Interviewer: How does a nanobody get a grip on a protein surface crowded with acidic side chains? Carboxylates are comfortable in water, and a binder that covers them has to offer something in return. Our target is a thioredoxin from an unclassified Ruminococcus.

The target sequence is: MDEIELFAENFHEEVIDSELPVLIDFWAPWCGPCRAAAPAVAELAEELAELAEELAGRAKVCKVNVDEAPELASEFEVMNIPTFMVFKDGECIGREVGFRGKNSLTALLGL

The starting nanobody is: DVQLVESGGGLVQPGGSLRLSCAASESPGIFRFIAWYRQGPGEQRELVAVIYRGGLTFYADSVKGRFTISRDNAKNMVYLLMSNLRPEDTAVYYCNRRSKYPWGQGTQVTVSS

Modelled complex:
């Protein structure tokens, strides 16, 4: 719901030009661990969107379906999924292969 | 500090072509991306084309199919080949690594009959 789906066409606007840190979830429907992580990623996205939460407005969550946007996975050399990346001010400042819990993702965002 | 200098603009008739150059002080392949922007008379600056480090490219809908961004890392150059130019392509064109970094002087492209 509050997660932004990325394609080559909107990557620059949504990620590079973002005023907020951006967490990107590289995933695919066939990836069991990706599906297992999805509820935690969605919960984080909701917490970042809510005005009353401690994390509200601190970052945004995006996702790349590697089957639908393989050129993005290739550009960022994503070899295993899930892979999480954090961009801040147009630079990749963090990368985590595999899902290690929601708290690991908030730490990757610097929150 | 990386400097980017635009050149290659000029006056051209509709349907014509131009190649803009962006000379970089370092190899453009070390940057996450380099982009071309343009600002027409009385308009806000807009993104035109992007080339990412891995070679992925993006084009604004208004120029898709007519403009080609490319780079030559050995010569420290990024190019914008503009074909089938239209009067609405008239603008000052800029290359930059991000809209937050300082802008160069740009290069004027004027498409007029």

Designer: The usual compensation is hydrogen bonds, opposite charges and the burial of nearby nonpolar surface. Every structure and every change in binding here is a prediction, and none is a measurement. Residues are numbered sequentially along each chain, without an antibody numbering scheme. Each trial is compared with the baseline, meaning the best design so far. Initially that is the starting nanobody, for which no reliable binding position is predicted.

Interviewer: What happens with Tyr52→Arg, in the nanobody's CDR2?

Designer: It comes out behind in the prediction. Neither version settles on the target, so contacts cannot say why. An extra positive charge does not automatically suit an acidic protein.

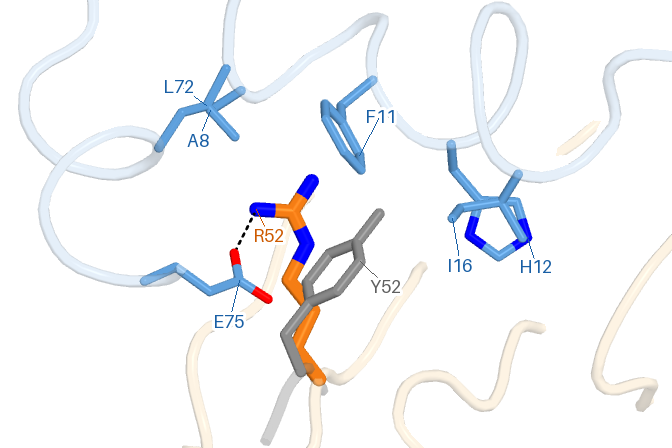
Tyr52→Arg with target Phe11, His12 and Glu75; in all close-ups the old side chain is gray, the new one orange and the target's residues blue. These views use one predicted model apiece and draw its polar contacts as dashes; the description keeps to bonds found in a majority of the models.

Interviewer: And Tyr52→Trp, which keeps the position aromatic?

Designer: Predicted binding is reduced. Tryptophan has a larger ring system and lacks the hydroxyl, but with the complex still undefined I cannot tell which difference matters.

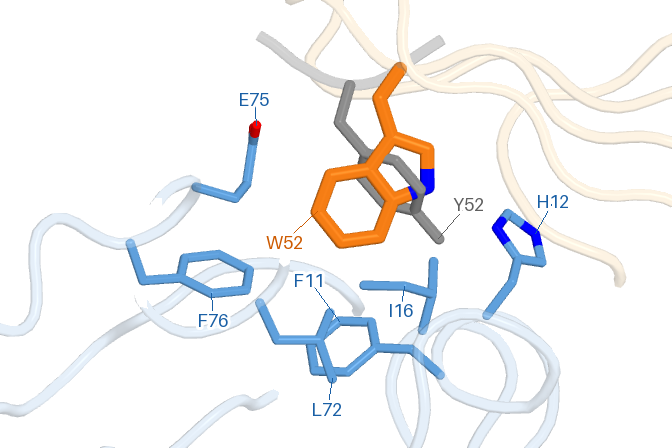
Tyr52→Trp with target Phe11, His12, Ile16 and Phe76.

Interviewer: What about Ser99→Thr in CDR3?

Designer: Predicted binding is essentially unchanged. The mutation keeps the hydroxyl and adds a methyl group, and the nanobody's placement remains uncertain. Ser99 stays.

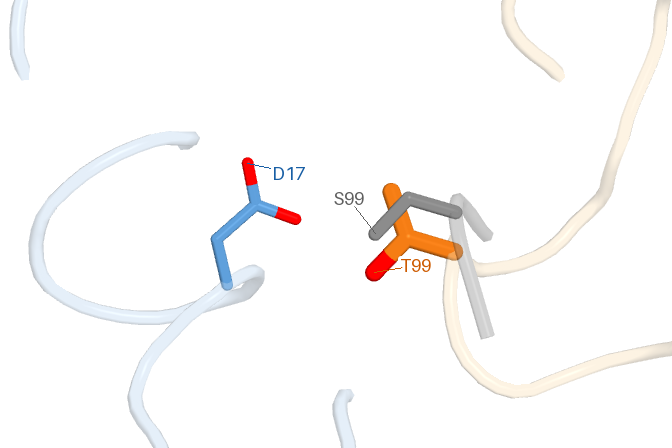
Ser99→Thr with target Asp17.

Interviewer: How does Leu56→Tyr fare in CDR2?

Designer: It underperforms in silico. A branched aliphatic side chain becomes a longer, flat one, though there are no dependable contacts on either side to explain the loss.

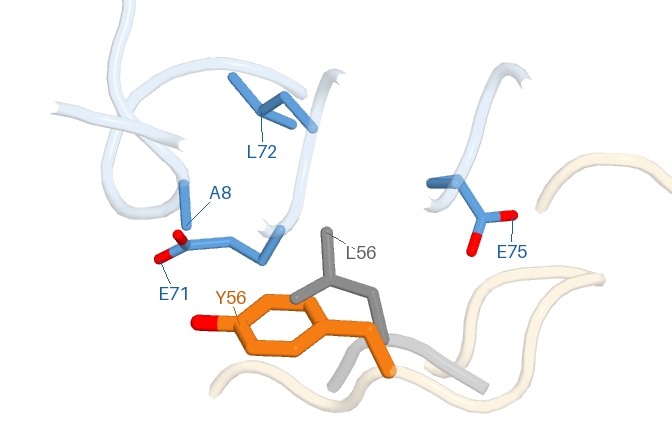
Leu56→Tyr with target Ala8, Glu71, Leu72 and Glu75.

Interviewer: And a smaller, more polar ring, Leu56→His?

Designer: That too is predicted to weaken binding, again without a defined complex to inspect. The starting sequence remains the baseline.

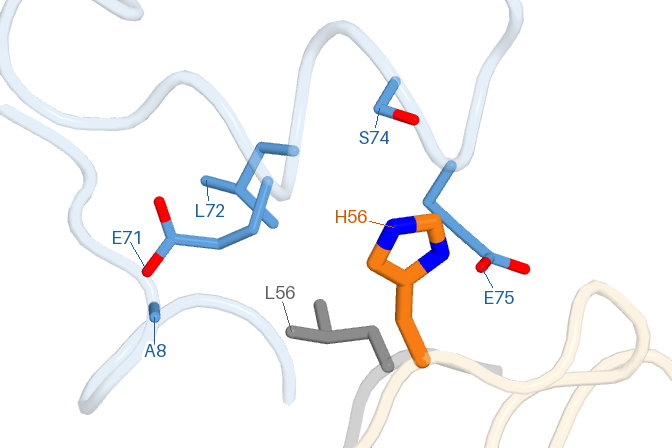
Leu56→His with target Glu71, Leu72, Ser74 and Glu75.

Interviewer: What does Arg32→Met do in CDR1?

Designer: It comes out ahead in the prediction, and the nanobody now adopts a well-defined position. Met32 lies against the target's Phe76, Phe87, Glu91 and Cys92, a largely nonpolar patch where a helix meets strands. Methionine is flexible and uncharged, so it plausibly fits against those rings without the cost of taking arginine's charged tip out of water. This becomes the baseline.

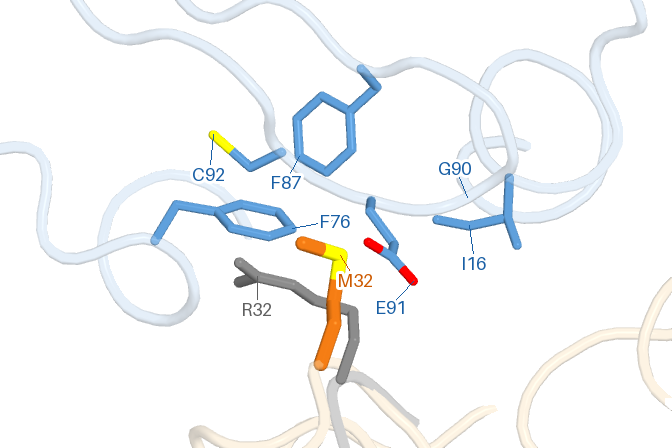
Arg32→Met with target Phe76, Phe87, Glu91 and Cys92.

Interviewer: On that baseline, what is the effect of Tyr52→Glu?

Designer: Predicted binding is sharply reduced. Tyr52 rests on the target's Phe11 and Glu75 and hydrogen-bonds to His12, whereas the glutamate version has no reliable placement. Losing the ring probably hurts, and putting a carboxylate near Glu75 may add repulsion.

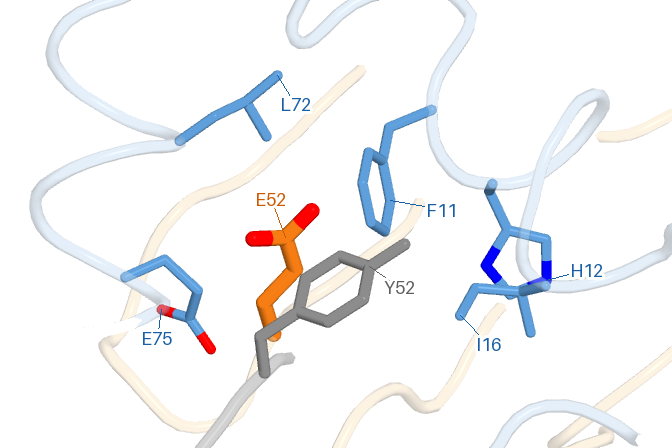
Tyr52→Glu with target Phe11, His12 and Glu75.

Interviewer: What about Leu56→Val in CDR2 together with Lys100→Tyr in CDR3?

Designer: The pair falls far behind in the prediction, and the complex loses its definition. In the baseline, Leu56 lies along the target's Glu71 and Glu75, with a backbone hydrogen bond to Glu75, while Lys100 forms a salt bridge with target Asp89. Valine has less reach and tyrosine lacks the positive charge, so either could be responsible.

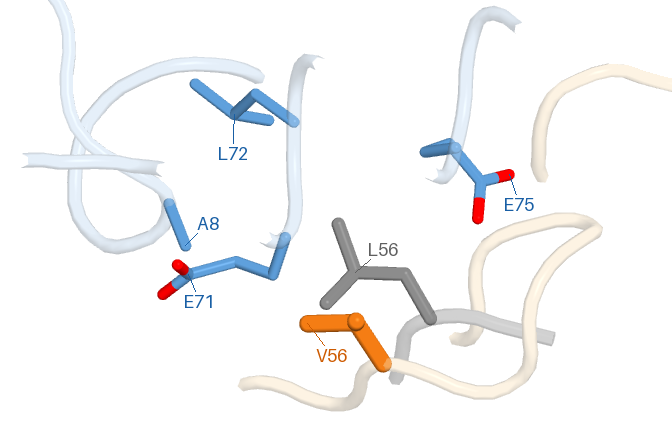
Leu56→Val, one of the paired mutations, with target Glu71, Leu72 and Glu75.

Interviewer: How does Tyr101→Asn, also in CDR3, compare?

Designer: It comes out level in silico. Tyr101 only grazes the target's Glu91, and asparagine makes no lasting contact, so little seems to be at stake. Elsewhere, the nanobody's Arg97 gains a salt bridge to Glu91 and its Arg98 leaves target Gly90. The baseline keeps Tyr101.

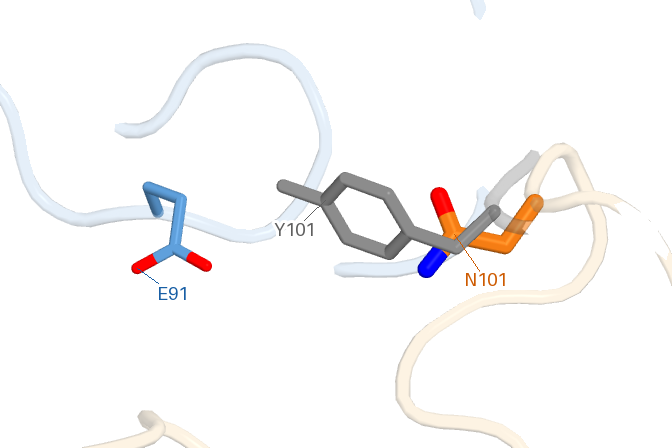
Tyr101→Asn with target Glu91.

Interviewer: What does Tyr52→Arg do now that Met32 is present?

Designer: It is predicted to weaken binding greatly, leaving no trustworthy arrangement of the two proteins. Arginine could in principle pair with the target's Glu75, yet it fails to replace tyrosine's fit against Phe11 and bond to His12. With both charges and tryptophan disfavored here, I infer that tyrosine's particular shape and hydroxyl matter.

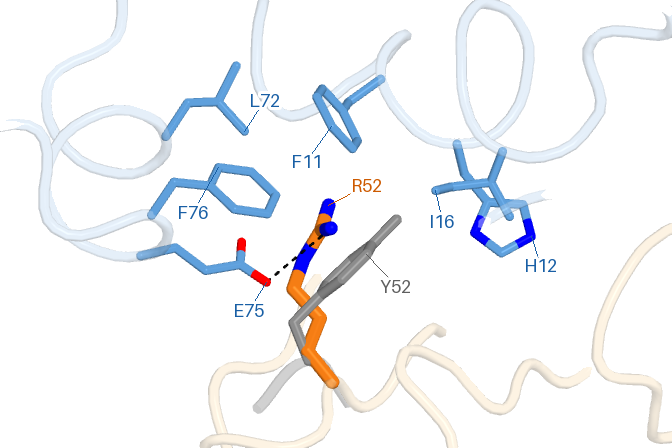
Tyr52→Arg with target Phe11, His12, Ile16 and Glu75.

Interviewer: And Leu56→Phe, which stays hydrophobic?

Designer: It underperforms badly in silico, and the model no longer places the nanobody with any certainty. Leucine's contacts with target Glu71 and Glu75 apparently need more than hydrophobicity. Tyrosine, histidine and phenylalanine have all lost ground here, suggesting that a rigid ring fits poorly against this helix.

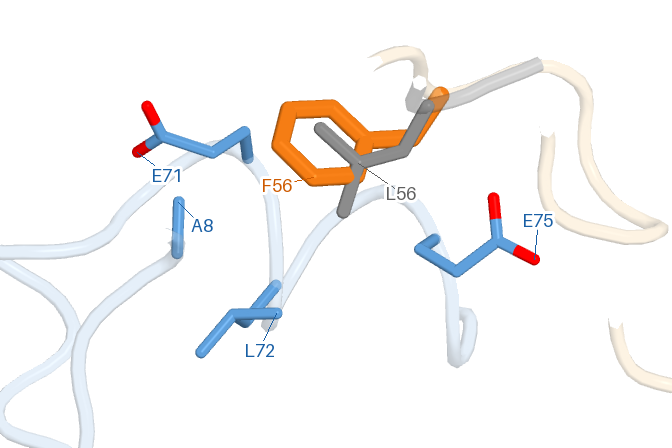
Leu56→Phe with target Glu71, Leu72 and Glu75.

Interviewer: What happens when Gly55→Leu accompanies Leu56→Tyr in CDR2?

Designer: Predicted binding is much reduced, with no settled complex. Both original residues hydrogen-bond to the target's Glu75 through their backbones. Glycine permits turns that leucine finds difficult, so the loop may be distorted. But Leu56→Tyr is already unfavorable in the starting sequence, and I cannot isolate the effect at position 55.

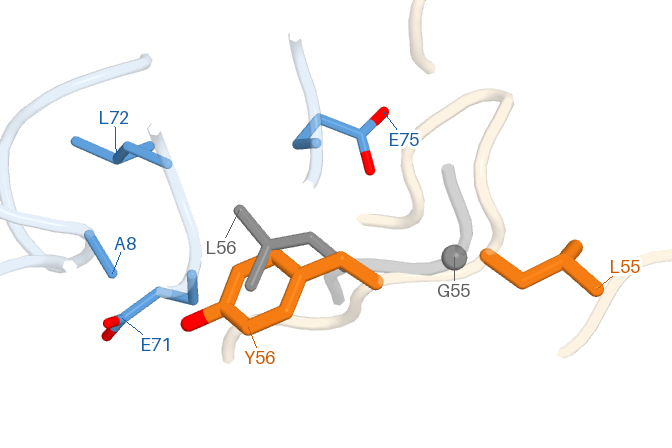
Gly55→Leu and Leu56→Tyr with target Ala8, Glu71, Leu72 and Glu75.

Interviewer: What about the neighboring glycine, with Gly54→Arg?

Designer: This mutation is predicted to strengthen binding and is carried forward. The backbone hydrogen bond to target Glu75 survives, while the new side chain lies against Glu75 and Glu77 and forms a salt bridge with Glu77. It probably helps by adding contact where glycine has no side chain to offer. CDR3 also shifts: Arg97 pairs with target Glu91, Ser99 bonds to Asp17 and Lys100 pairs with Glu19, while Arg98 leaves Gly90.

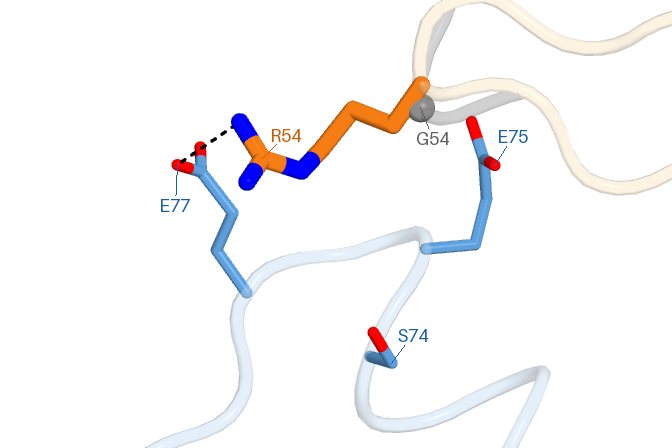
Gly54→Arg with target Ser74, Glu75 and Glu77.

Interviewer: Does the charge matter, if we take Arg54→Met?

Designer: Predicted binding stays about the same. Methionine keeps the backbone bond and the packing against target Glu75 and Glu77, but has no salt bridge. The nanobody's Arg53 pairs with Glu77 instead, Met32 adds contact with Glu91, and the CDR3 shifts I just described reverse. A long side chain may therefore matter more than its charge here, although Arg53 could be compensating. Arg54 stays.

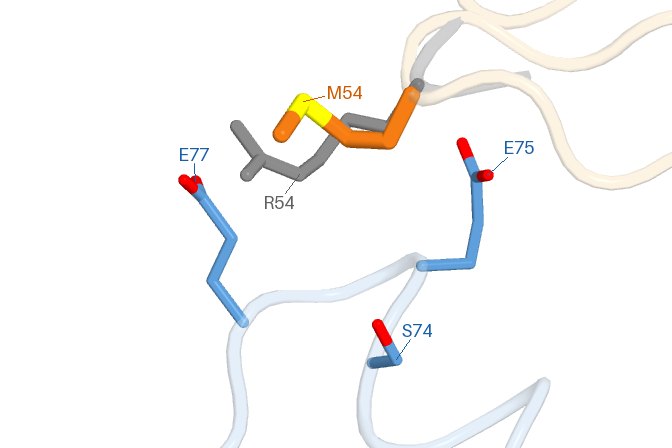
Arg54→Met with target Ser74, Glu75 and Glu77.

Interviewer: How do Phe33→Thr in CDR1 and Tyr52→Trp in CDR2 fare together?

Designer: They come out far behind in the prediction, and the binding position becomes uncertain. In the baseline, Phe33 covers the target's His12 and Ile16, and Tyr52 covers Phe11 and Glu75. Both contact points change at once. Tryptophan's earlier result makes it a suspect, so this does not show that position 33 needs a ring.

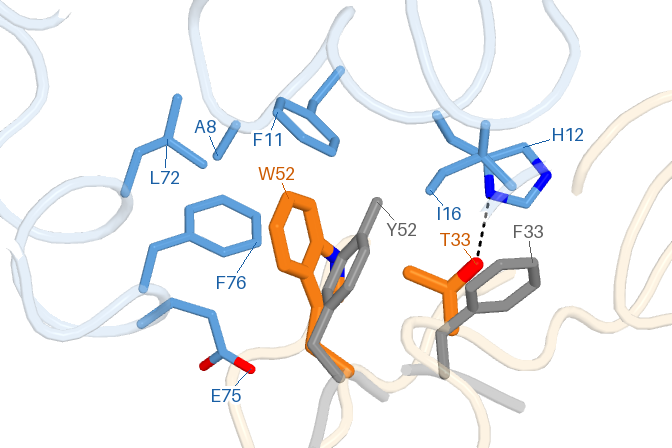
Phe33→Thr and Tyr52→Trp with target Phe11, His12, Ile16 and Glu75.

Interviewer: What is the result of Phe58→His in CDR2?

Designer: It outperforms the baseline in silico and replaces it. Both rings lie against Glu9, in a target loop, but histidine also hydrogen-bonds to that residue's backbone. A smaller, polar ring may suit this acidic spot better. Meanwhile, the nanobody's Ser99 trades its bond to target Asp17 for one to the backbone of Ile16, and its Val50 loses contact with His12.

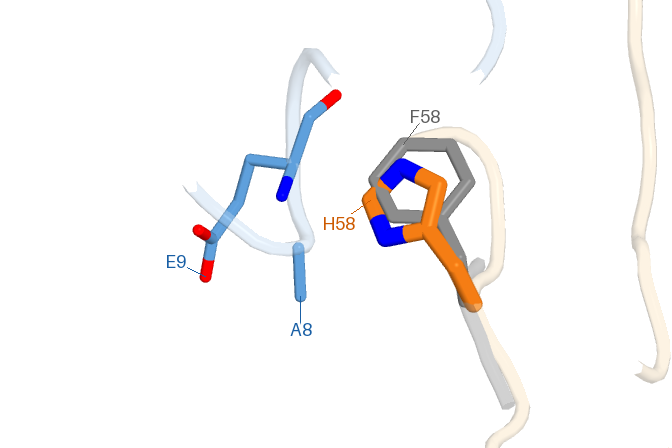
Phe58→His with target Ala8 and Glu9.

Interviewer: And next door, Thr57→Ile?

Designer: The prediction shows no appreciable change in binding. Neither residue keeps in touch with the target, so the added hydrophobic surface presumably has nothing to act on. Thr57 is retained.

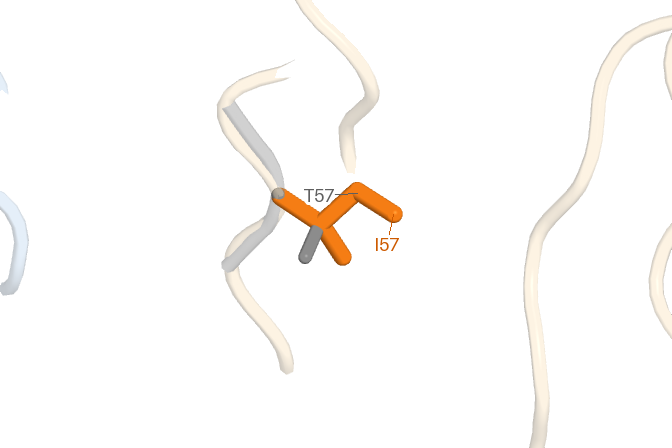
Thr57→Ile, with no target residue close enough to be drawn.

Interviewer: What does Phe33→Tyr do in CDR1?

Designer: Predicted binding is reduced. The ring still sits on the target's His12 and Ile16, and the hydroxyl gains no hydrogen bond to the target. The nanobody's Ser99 switches back from the Ile16 backbone to Asp17, and Arg98 picks up contact with Asp89. Those contacts do not clearly explain the loss, though extra polar bulk may be awkward here. Phe33 stays.

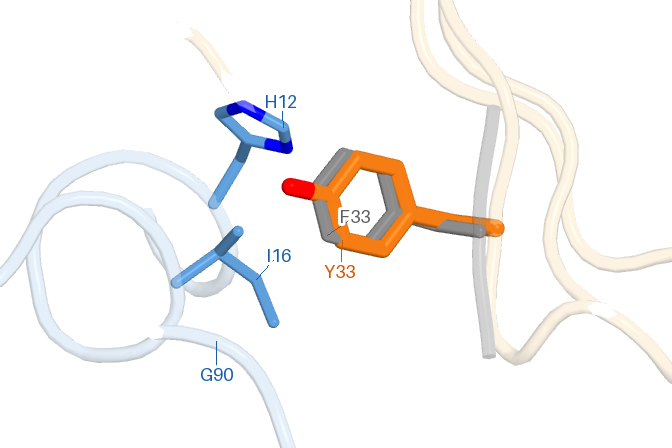
Phe33→Tyr with target His12, Ile16 and Gly90.

Interviewer: What about Phe33→Ala in CDR1 combined with Arg98→Gly in CDR3?

Designer: Predicted binding is greatly improved, and both mutations are kept. Ala33 touches target Ile16 but no longer His12. Gly98 gives up arginine's packing and salt bridge with Glu91 and only brushes Ile16 and Asp17. Meanwhile, the nanobody's Met32 gains packing and a backbone hydrogen bond with Glu91, and its Ala35 reaches His12.

Other contacts disappear: His58's bond to the Glu9 backbone, Ser99's bond to the Ile16 backbone and Lys100's salt bridge with Glu19. My inference is that removing two bulky side chains lets the surfaces fit more closely, but neither mutation can be credited alone.

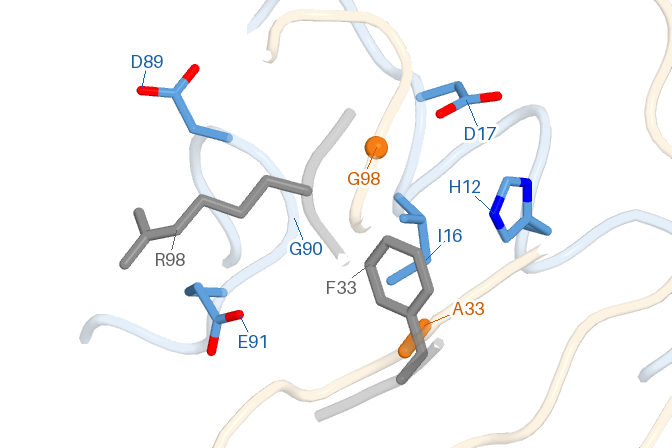
Phe33→Ala and Arg98→Gly with target His12, Ile16, Asp17 and Glu91.

Interviewer: Which design is best overall?

Designer: That one, which carries Arg32→Met, Phe33→Ala, Gly54→Arg, Phe58→His and Arg98→Gly. It comes out far ahead of the start in the prediction, with a well-defined interface.

Its sequence is: DVQLVESGGGLVQPGGSLRLSCAASESPGIFMAIAWYRQGPGEQRELVAVIYRRGLTHYADSVKGRFTISRDNAKNMVYLLMSNLRPEDTAVYYCNRGSKYPWGQGTQVTVSS

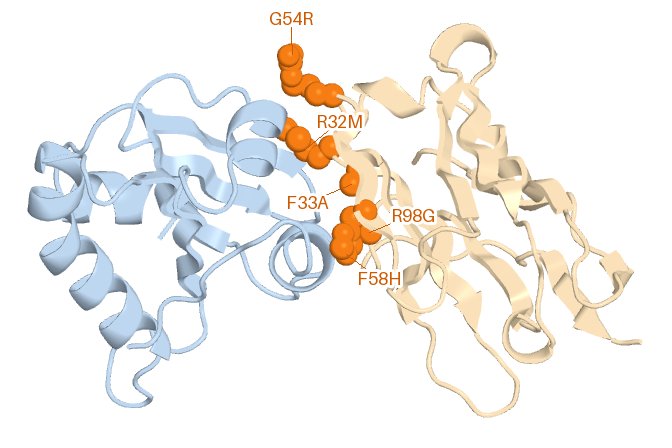
The whole final complex, with the target pale blue, the binder pale orange and the side chains that differ from the start as orange spheres.

Interviewer: So what does this target want from a binder?

Designer: The predictions favor a flexible, nonpolar side chain at binder position 32, against the target's Phe76 and Phe87. They favor tyrosine at 52, packed against Phe11, Ile16 and Glu75 and bonded to the backbone of His12. Small residues at 33 and 98 are favored as a pair, in a model where the binder's Ala35, Tyr37, Leu47 and Val50 gather around target His12.

In CDR2, the backbone of residues 53 to 56 holds target Glu75 through hydrogen bonds. The preferred side chains are a long one at 54, leucine at 56 and histidine at 58, beside target Ala8 and Glu9. CDR3 supplies polar partners, with Arg97 meeting target Glu91, Ser99 meeting Asp17, and Lys100 and Tyr101 meeting Asp89, although the trials do not establish that each is needed.

The predictions argue against arginine at 32, tyrosine at 33, a charge or tryptophan at 52, and rings at 56, and they give no support for replacing Gly55. For all its acidity, this surface appears to favor a close fit on its nonpolar patches, with positive charge only where it can reach a carboxylate without disturbing that fit.